Engineer: One residue stands out on this target: a phenylalanine in a loop near the start of the chain, just after a tyrosine and a serine. The target is a STAS domain-containing protein from Bacillaceae, and the binder is a nanobody. Here are the two chains, each numbered sequentially from its first residue rather than by an antibody scheme.

Target sequence: MIYSFGEKEKERLILNPTIKINQFDGNQLFVIEGKLSYGRTQSIKEVLIEAIDHESPAYVFDLTELKAIDSTGMGLFVTFLKYIENEKQVHLIIQKGFIKELFHIAKLDQLFIISENIEDCKGESG

Starting nanobody: QVQLVESGGGLVQAGDSLRLSCAASGRTSIIKAMGWFRQAPGKERERVASIEISSGSTDYADSVKGRFTISRDNAKRTLYLQMNTLKPEDTAVYYCAALVAPGVYYWGQGTQVTVSS

Here is the predicted structure of the unmutated complex.
Amino acid sequence: MIYSFGEKEKERLILNPTIKINQFDGNQLFVIEGKLSYGRTQSIKEVLIEAIDHESPAYVFDLTELKAIDSTGMGLFVTFLKYIENEKQVHLIIQKGFIKELFHIAKLDQLFIISENIEDCKGESG
Amino acid sequence: QVQLVESGGGLVQAGDSLRLSCAASGRTSIIKAMGWFRQAPGKERERVASIEISSGSTDYADSVKGRFTISRDNAKRTLYLQMNTLKPEDTAVYYCAALVAPGVYYWGQGTQVTVSS
């Protein structure tokens, strides 16, 4: 109740990361902005898990507006996998740059389909 | 989870009125606030109007105050935006959003509103 649309969105630092939930090409889409770091990731974990559409064939995380992430934030995506069926794919849309390299260093490209463009999540782009 | 579907967009002339609707379905009991956002080509999406569910408190962007009215029908789980005295600069895709937790929004697919001079 404290956090309503009536609050001004100050550009400084959103108290929690912003998550927008939608659909893309029949899959559940999560758009995450702000920072996914120690102390901020815990606030969205429960909300993300409760938001899972278990009828979704796959899941897409659009991280193109993400400003910062650390190992705790990257761990959130591994935790997400525990709450969905193993055969379902999870796509991470991450622009070329530092954040994308962090996911590769952590070998998370072995668990997730990492792409630079959301259009690559459609079945023929690859 | 929550699904939001907008309708009521279209092509109108400056000075006309238009009413947008947003039907909410699914776990609507978790919604704390609802609002309308719009995005014109080449611009960032901006908040147009919002309503806090428990209090009924409303808020409007300065550019639409006095012309637009947000309301909802709790029984039908529908959010409305009455847009009067439309101007060409109101041309945008209008999106319905539902706030369910701090910083966490469900989002509709949008409805196009085009206002010709």
């Amino acid at each position: 109740m404290i956090y309503s649309f009536g609050e001004k969105e100050k550009e400084r630092l959103i108290l929690n990361p912003t998550i927008k939930i939608n659909q893309f090409d029949g899959n559940q889409l999560f758009v995450i902005e702000g920072k996914l770091s120690y102390g901020r990731t815990q606030s969205i974990k429960e909300v993300l898990i409760e938001a899972i559409d278990h009828e979704s064939p796959a899941y897409v995380f659009d991280l193109t507006e993400l400003k910062a992430i650390d190992s705790t934030g990257m761990g959130l995506f591994v935790t997400f996998l525990k709450y969905i069926e193993n055969e379902k794919q999870v796509h991470l849309i991450i622009q070329k740059g530092f954040i994308k390299e962090l996911f590769h260093i952590a070998k998370l490209d072995q668990l997730f389909i990492i792409s630079e463009n959301i259009e690559d999540c459609k079945g023929e782009s690859g | 989870q929550v699904q939001l579907v907008e309708s009521g967009g279209g092509l109108v002339q400056a000075g006309d009125s238009l009413r947008l609707s947003c039907a909410a379905s699914g776990r609507t009991s978790i919604i704390k606030a609802m609002g309308w956002f719009r995005q014109a080509p080449g611009k960032e999406r901006e908040r147009v109007a919002s309503i806090e569910i428990s209090s009924g408190s409303t808020d409007y962007a300065d550019s639409v105050k006095g012309r637009f009215t947000i309301s909802r029908d709790n029984a039908k789980r529908t959010l409305y935006l009455q847009m009067n005295t439309l101007k060409p600069e109101d041309t945008a895709v209008y999106y319905c959003a539902a706030l369910v937790a701090p910083g966490v929004y469900y989002w509709g697919q949008g409805t196009q509103v085009t206002v010709s001079s």

What surrounds that ring?

Analyst: It is the target's Phe5, and the nanobody closes around it with Ala33, Phe37, Ser50, Ala97, Leu99 and Tyr105. Beside it runs a target strand, Thr18 to Gln23. The binder's third CDR loop lies along this strand, with backbone hydrogen bonds from Gly103 to Ile19, from Tyr105 to Ile19 and Ile21, and from Trp107 to Ile21. Val104 reaches the target's Val47, and Tyr106 rests on Ile21. At the edges, Gln1 bonds to Asp53 and Gln109 to Asn22. All of this is computed, the structures and the outcomes alike; nothing has been measured.

Engineer: The first round makes one substitution in the starting design, Leu99Tyr. Leu99 sits in the third CDR loop and touches the target's Tyr3, Ser4 and Phe5. What does an aromatic side chain do there?

Analyst: It is predicted to destabilize the complex, so the starting design remains the best design so far. The model gives no reliable position for Tyr99, so its contacts are unknown. One inference is that the bulkier, more polar side chain fits poorly where leucine was.

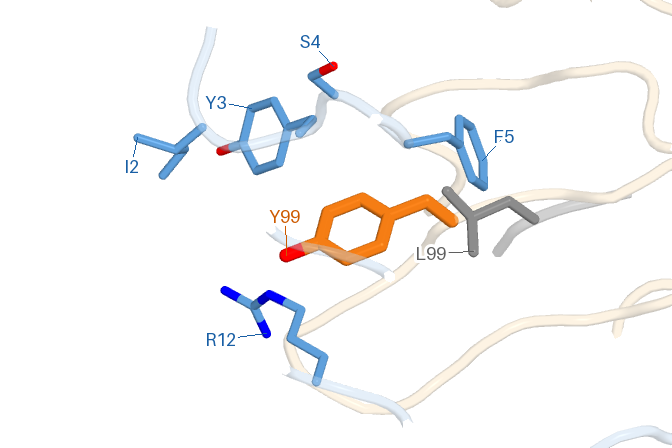
Leu99Tyr, with the old side chain in gray, the new one in orange and target residues including Tyr3, Ser4 and Phe5 in blue. Dashes in these pictures mark polar contacts in a single prediction; the text goes by what most predictions agree on, which may be fewer bonds.

Engineer: Pro102His is next, on the same design. Pro102 is in the same loop and only grazes the target's Tyr3. Does histidine find more to hold?

Analyst: The predicted effect is negative, and proline stays. His102 has no dependable placement either. Proline is rigid and histidine is not, so the loop may lose some of its shape, but the contacts do not settle the matter.

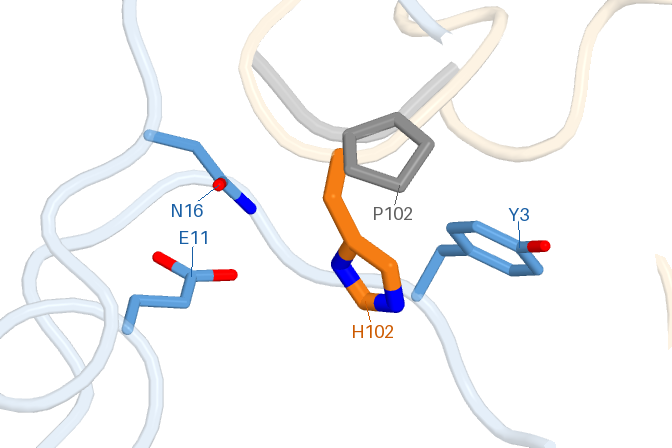
Pro102His, shown with the target's Tyr3, Glu11 and Asn16.

Engineer: Now Leu99Ile, a substitution that keeps the size and the greasy character. The leucine still touches Tyr3, Ser4 and Phe5 of the target. Is that close enough?

Analyst: Not according to the prediction: isoleucine destabilizes the complex, and Leu99 is kept. The new side chain's position is uncertain. Isoleucine branches closer to the backbone than leucine, which may matter in a tight spot, though no contact shows it.

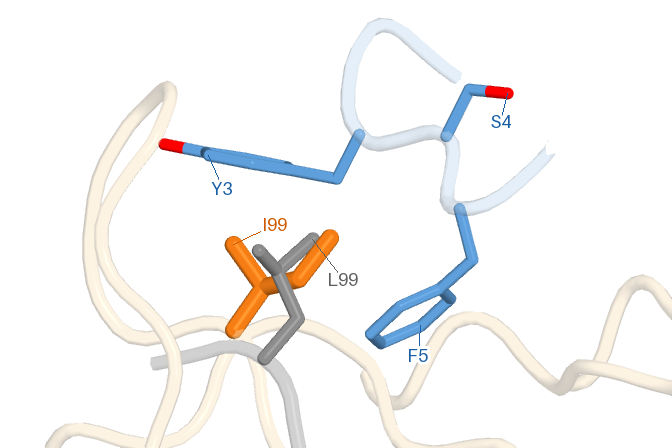
Leu99Ile beside the target's Tyr3, Ser4 and Phe5.

Engineer: This round pairs two substitutions, Arg27Leu and Val104Leu. Arg27, in the first CDR loop, lies at the fringe of the target's Glu50, while Val104 packs against Val47. What happens when both become leucine?

Analyst: Together they are predicted to destabilize the complex, and neither is carried forward. Both leucines are poorly placed in the model. Losing a positive charge near Glu50 is one plausible cost and extra bulk at 104 is another, but the pair cannot tell them apart.

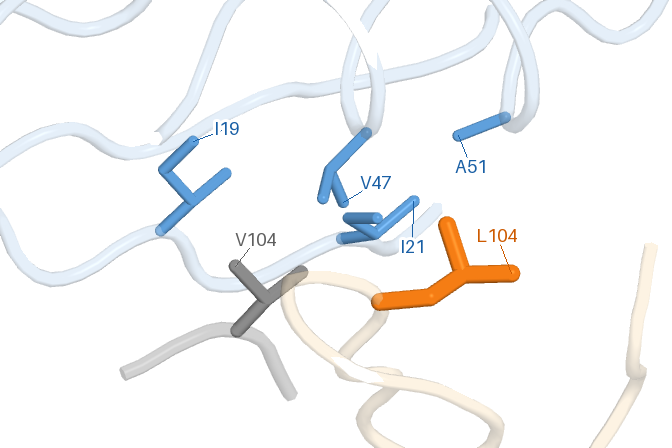
Val104Leu laid onto the earlier design's pose, near the target's Ile19, Ile21, Val47 and Ala51.

Engineer: Leu99Tyr returns, this time joined by Pro102Gly. The old residues are the leucine on Tyr3, Ser4 and Phe5, and the proline that just reaches Tyr3. Does a flexible glycine make room for the tyrosine?

Analyst: The model does not favor it; the predicted effect is again negative, and the starting design stands. Neither new residue is placed with confidence. Tyrosine at 99 has now done poorly with proline or glycine at 102, so this glycine does not rescue it.

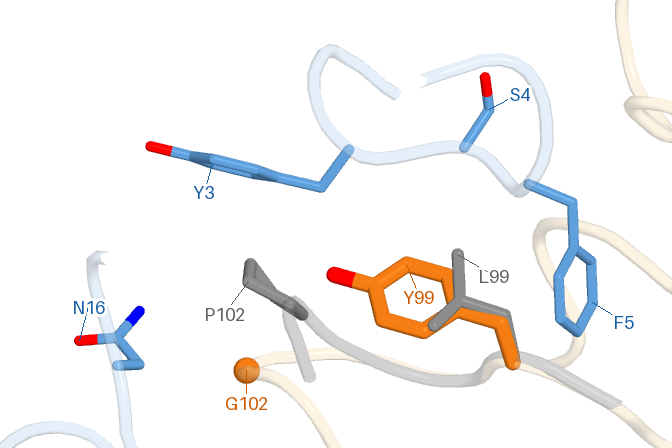
Leu99Tyr and Pro102Gly laid onto the earlier design's pose, near the target's Tyr3, Ser4, Phe5 and Asn16.

Engineer: Next come Arg27Lys and Tyr105Glu together. Arg27 is still at the fringe of Glu50. Tyr105 packs on the target's Phe5 and Thr18, and its backbone pairs with Ile19 and Ile21. What does trading that aromatic ring for an acid do?

Analyst: The pair is predicted to stabilize the complex by a large margin, and this double variant becomes the best design so far. Glu105 keeps the backbone pairing and the Phe5 contact, and now meets the target's Lys20. Lys27 stays loosely near Glu50, and the binder's Glu52 gains a contact with Ile2. Opposite charges at Glu105 and Lys20 are a likely help, but this round does not separate the two substitutions.

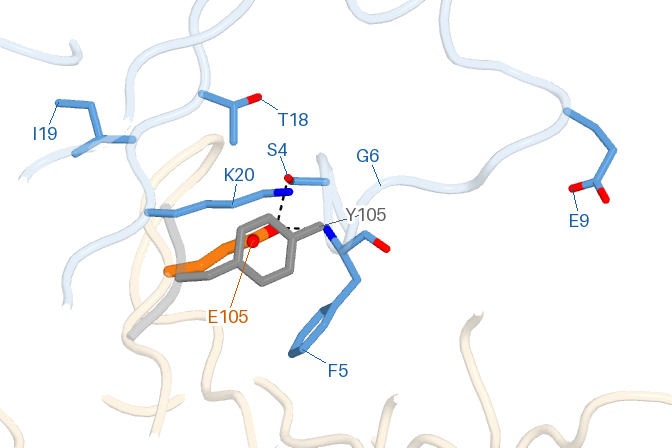
Tyr105Glu, with the target's Phe5, Thr18, Ile19 and Lys20 among the residues drawn.

Engineer: On that new design, Ala97Asn. Ala97 is a small residue at the base of the third loop, packed on Phe5. Can a polar side chain sit there?

Analyst: It is predicted to destabilize the complex, so alanine stays. Asn97 has no steady contact with the target, and the whole pose shifts. Phe37 loses Phe5, Glu52 loses Ile2, and the backbone hydrogen bond from Gly108 to Asn22 disappears. A larger, polar group probably suits this spot beside an aromatic ring poorly.

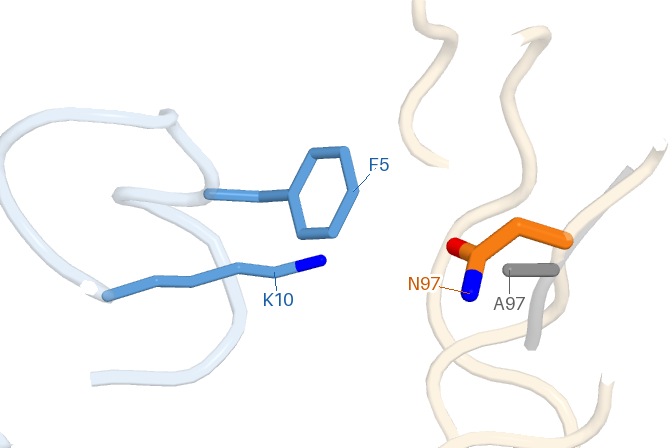
Ala97Asn, shown with the target's Phe5 and Lys10.

Engineer: Glu105Lys reverses the charge at 105. The glutamate touches Phe5 and Lys20 and holds the backbone pairing with Ile19 and Ile21. How much does the sign matter?

Analyst: A great deal, in the model's view: the predicted effect is strongly negative, and Glu105 is retained. The lysine's position is unreliable, but a positive charge near the target's Lys20 would be expected to repel it.

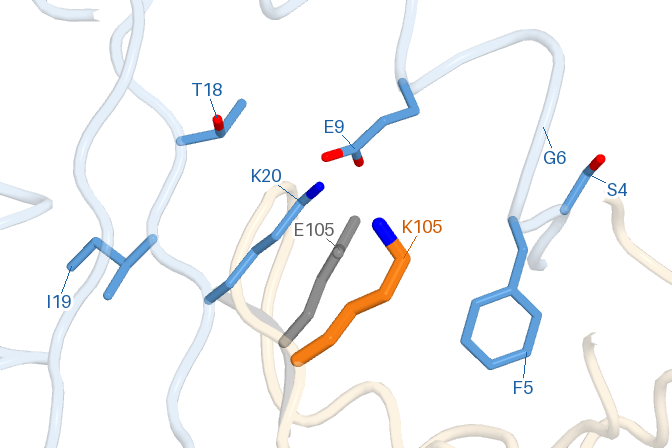
Glu105Lys, with the target's Phe5, Ile19 and Lys20 among the residues drawn.

Engineer: Back to 99, with Leu99Arg. In the current best design the leucine touches Tyr3 and Phe5. Does a long, charged side chain do any better than tyrosine or isoleucine?

Analyst: Yes, the substitution is predicted to stabilize the complex, and Arg99 is carried forward. It still packs on Phe5, although the contact between Glu52 and Ile2 is lost. Arginine is long and positively charged, and such groups often sit well against aromatic rings, which may be the reason here. The tyrosine and isoleucine were tried while Tyr105 was still present, so the comparison is not exact.

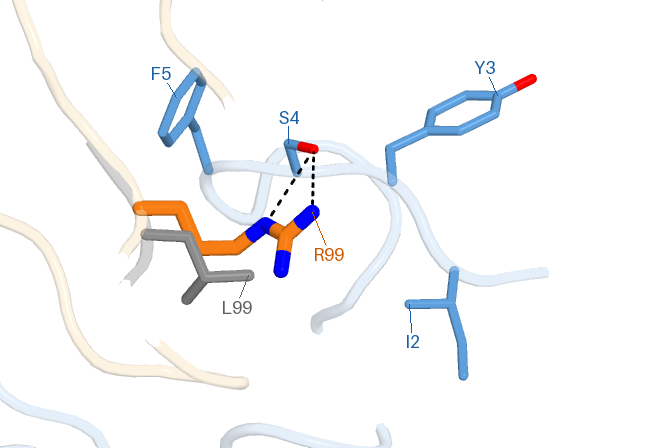
Leu99Arg beside the target's Ile2, Tyr3, Ser4 and Phe5.

Engineer: With Arg99 in place, Glu105Arg. The glutamate now packs on Phe5 and keeps its backbone pairing with Ile19 and Ile21. Can arginine work here as well?

Analyst: The complex is predicted to be far less stable with it, and Glu105 stays. Arg105 cannot be placed reliably. As with lysine, like charge near Lys20 is the simplest explanation.

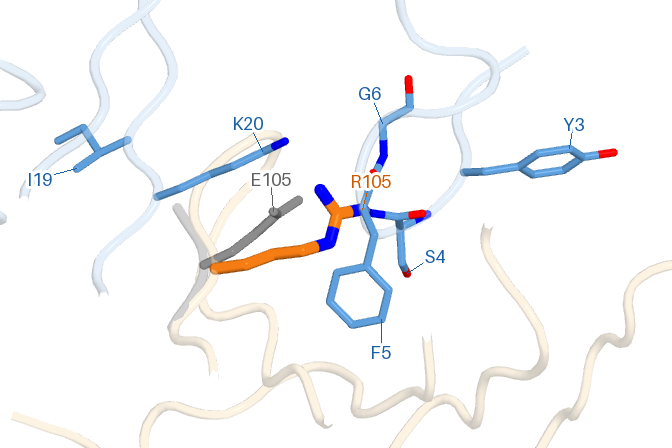
Glu105Arg laid onto the earlier design's pose, near the target's Phe5, Ile19 and Lys20.

Engineer: Val104Pro, then, on the same design. Val104 packs on the target's Val47 and sits between two residues whose backbones pair with the strand. What does proline do there?

Analyst: It is predicted to destabilize the complex severely, and valine remains. The new residue's pose is uncertain. Proline restricts the backbone, which probably disturbs the pairing on either side.

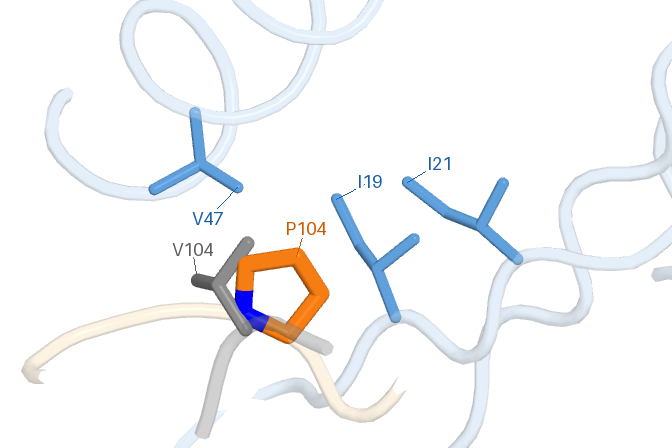
Val104Pro near the target's Ile19, Ile21 and Val47.

Engineer: Two substitutions again: Met34Tyr and Val104His. Met34 only skims Phe5, and Val104 packs on Val47. Does histidine gain anything?

Analyst: It gains contacts, yet the predicted effect of the pair is strongly negative, and the best design so far is unchanged. His104 touches Thr18, Ile19, Ile44 and Val47, and its side chain hydrogen-bonds to the backbone of Ile19. Tyr34 still only skims Phe5, and the pose shifts. The contacts do not explain the loss, and either substitution could be responsible.

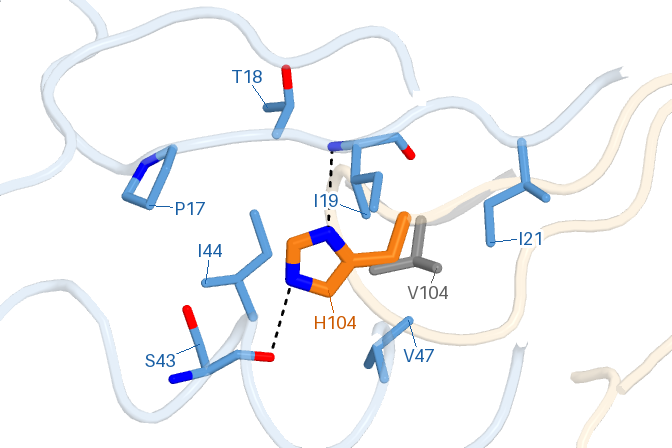
Val104His among target residues that include Thr18, Ile19, Ile44 and Val47.

Engineer: Glu105Met removes the charge but keeps a long side chain. The glutamate's contacts are Phe5 and the backbone pairing with Ile19 and Ile21. Is length enough?

Analyst: Apparently not: methionine is predicted to destabilize the complex by a large margin, and glutamate is kept. Its placement is unclear. The likeliest loss is the negative charge near Lys20.

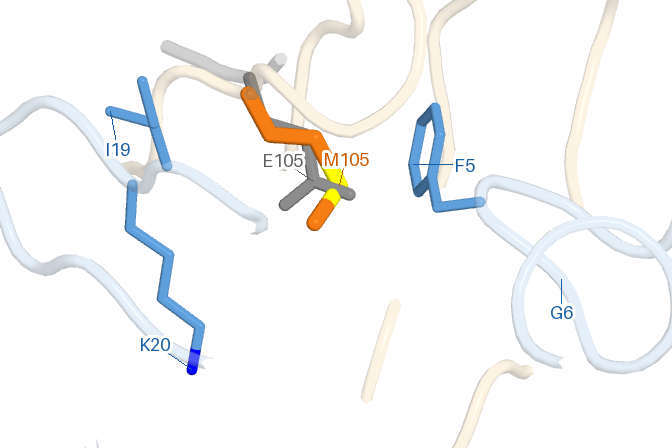
Glu105Met near the target's Phe5, Gly6, Ile19 and Lys20.

Engineer: Gly35Tyr and Gly103Lys come together. Gly35 lies just within reach of Phe5, and the backbone of Gly103 pairs with Ile19. What happens when both glycines gain side chains?

Analyst: The predicted effect is negative, and large, so both glycines stay. Neither new side chain is confidently positioned. Two big groups where there were none may crowd the fit, but the round cannot say which one does the harm.

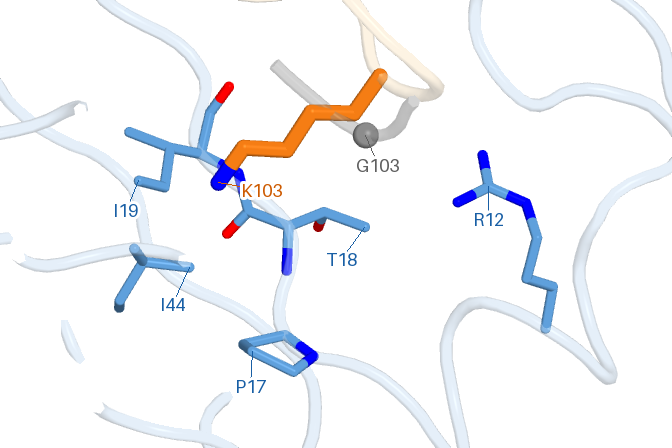
Gly103Lys laid onto the earlier design's pose, near the target's Arg12, Thr18, Ile19 and Ile44.

Engineer: Now Arg99Asn with Glu105His. Arg99 packs on Phe5, as does Glu105, which also holds the backbone pairing. Can uncharged or weakly charged groups stand in for both?

Analyst: The pair is predicted to leave the complex much less stable, and neither is adopted. Curiously, both positions keep their listed contacts. Val104 even gains Ile19, while Gln109 loses its side-chain hydrogen bond to the backbone of Gln23. The loss of charge at both places is a reasonable suspect, with the blame undivided.

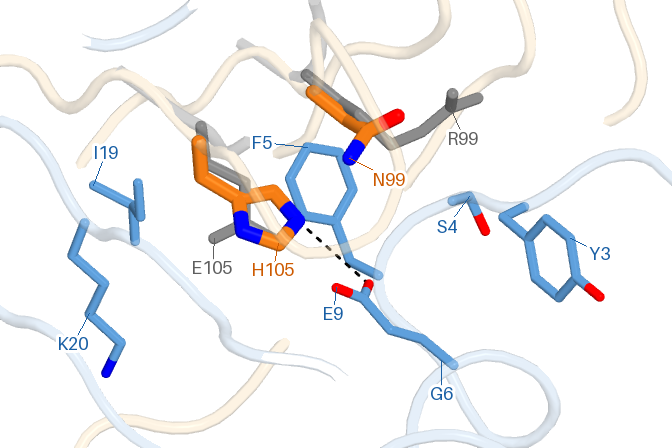
Glu105His and Arg99Asn, with the target's Tyr3, Phe5, Ile19 and Lys20 among the residues drawn.

Engineer: Glu105Tyr restores the starting residue at 105 while Lys27 and Arg99 stay. The glutamate still packs on Phe5 and pairs with Ile19 and Ile21. What does that isolate?

Analyst: It isolates position 105, and the model predicts a large destabilization, so glutamate stays. The tyrosine has no trustworthy pose. This suggests that Glu105 accounts for much of the earlier gain made alongside Lys27, and it again fits a need for negative charge near Lys20.

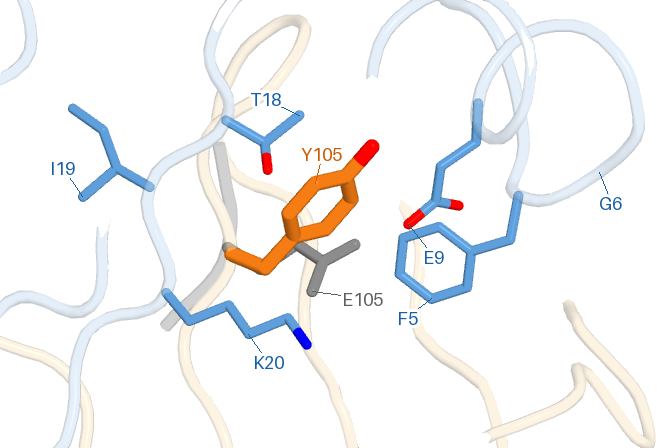
Glu105Tyr, with the target's Phe5, Thr18, Ile19 and Lys20 among the residues drawn.

Engineer: Val104Ala trims the side chain that packs on Val47. Does the interface miss the lost bulk?

Analyst: It does not seem to; alanine is predicted to stabilize the complex, and it becomes part of the best design so far. Ala104 still touches Val47, and the pose shifts. A smaller side chain may simply fit with less crowding.

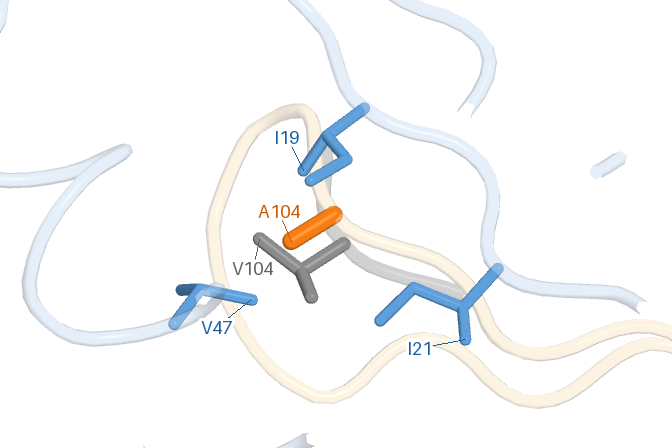
Val104Ala near the target's Ile19, Ile21 and Val47.

Engineer: On the design with Ala104, Glu52Asp and Tyr106Phe. Glu52, in the second CDR loop, is at the margin of Ser4, and Tyr106 packs on Ile21 and Ala51. What do these two small changes do?

Analyst: They are predicted to destabilize the complex strongly, and neither is kept. Phe106 holds the same two contacts, while Asp52 moves to the edge of Met1. Removing the tyrosine's hydroxyl may cost something, but the contacts do not show it, and the two substitutions are not separated.

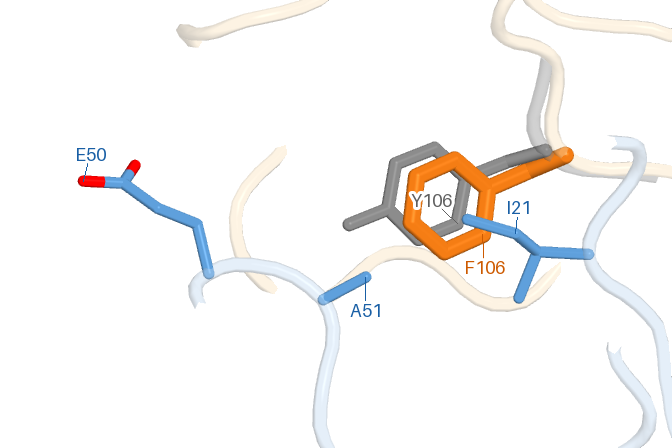
Tyr106Phe near the target's Ile21, Glu50 and Ala51.

Engineer: So which design ends up best, and how does it hold the target?

Analyst: The best is the one with Lys27, Arg99, Ala104 and Glu105, predicted to bind far better than the starting design.

Final nanobody: QVQLVESGGGLVQAGDSLRLSCAASGKTSIIKAMGWFRQAPGKERERVASIEISSGSTDYADSVKGRFTISRDNAKRTLYLQMNTLKPEDTAVYYCAARVAPGAEYWGQGTQVTVSS

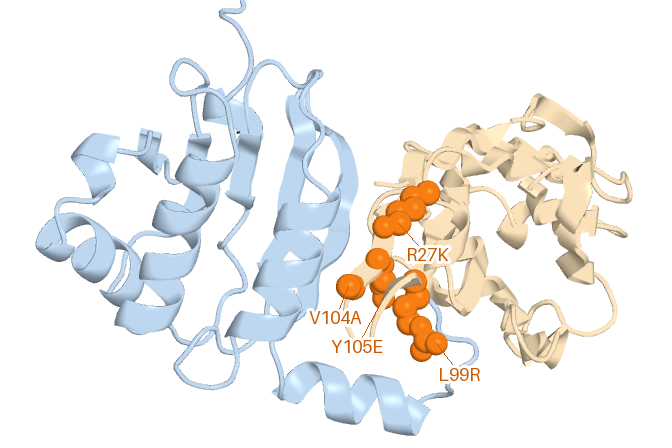
The whole final complex, with the target in pale blue, the binder in pale orange and the side chains that differ from the start as orange spheres.

Analyst: The model is moderately confident in this interface. Lys27 now forms a salt bridge with the target's Glu50, Arg99 packs on Tyr3 and Phe5, and Ala104 rests on Val47. Gly103, Glu105 and Trp107 pair with the strand through their backbones. One blemish remains: the binder's Arg45 lies close to Lys20, like charge near like.

Engineer: What, then, does this target want from a binder?

Analyst: The predictions favor a third CDR loop that pairs with the strand at Ile19 and Ile21. At 105 they favor glutamate most clearly: lysine, arginine, methionine and tyrosine each do much worse alone, and histidine does so in a pair. Negative charge near Lys20 is the best single explanation, though that contact is not listed in every model. At 99, beside Phe5, they favor a long, positive arginine over leucine, with tyrosine and isoleucine worse than leucine in the earlier background.

At 104, facing Val47, small is best: alanine beats valine, proline is poor, and leucine and histidine fail in pairs. Ala97 should stay small and apolar against Phe5. Pro102 is better left alone than changed to histidine. A positive residue at 27 makes sense opposite Glu50, but its own effect was never isolated. Keeping Gly35, Gly103, Glu52 and Tyr106 is the cautious choice, since they were changed only in pairs. Above all, avoid positive charge at 105, and do not take added contacts as proof of a better fit: histidine at 104 gained several in a variant predicted to be much worse.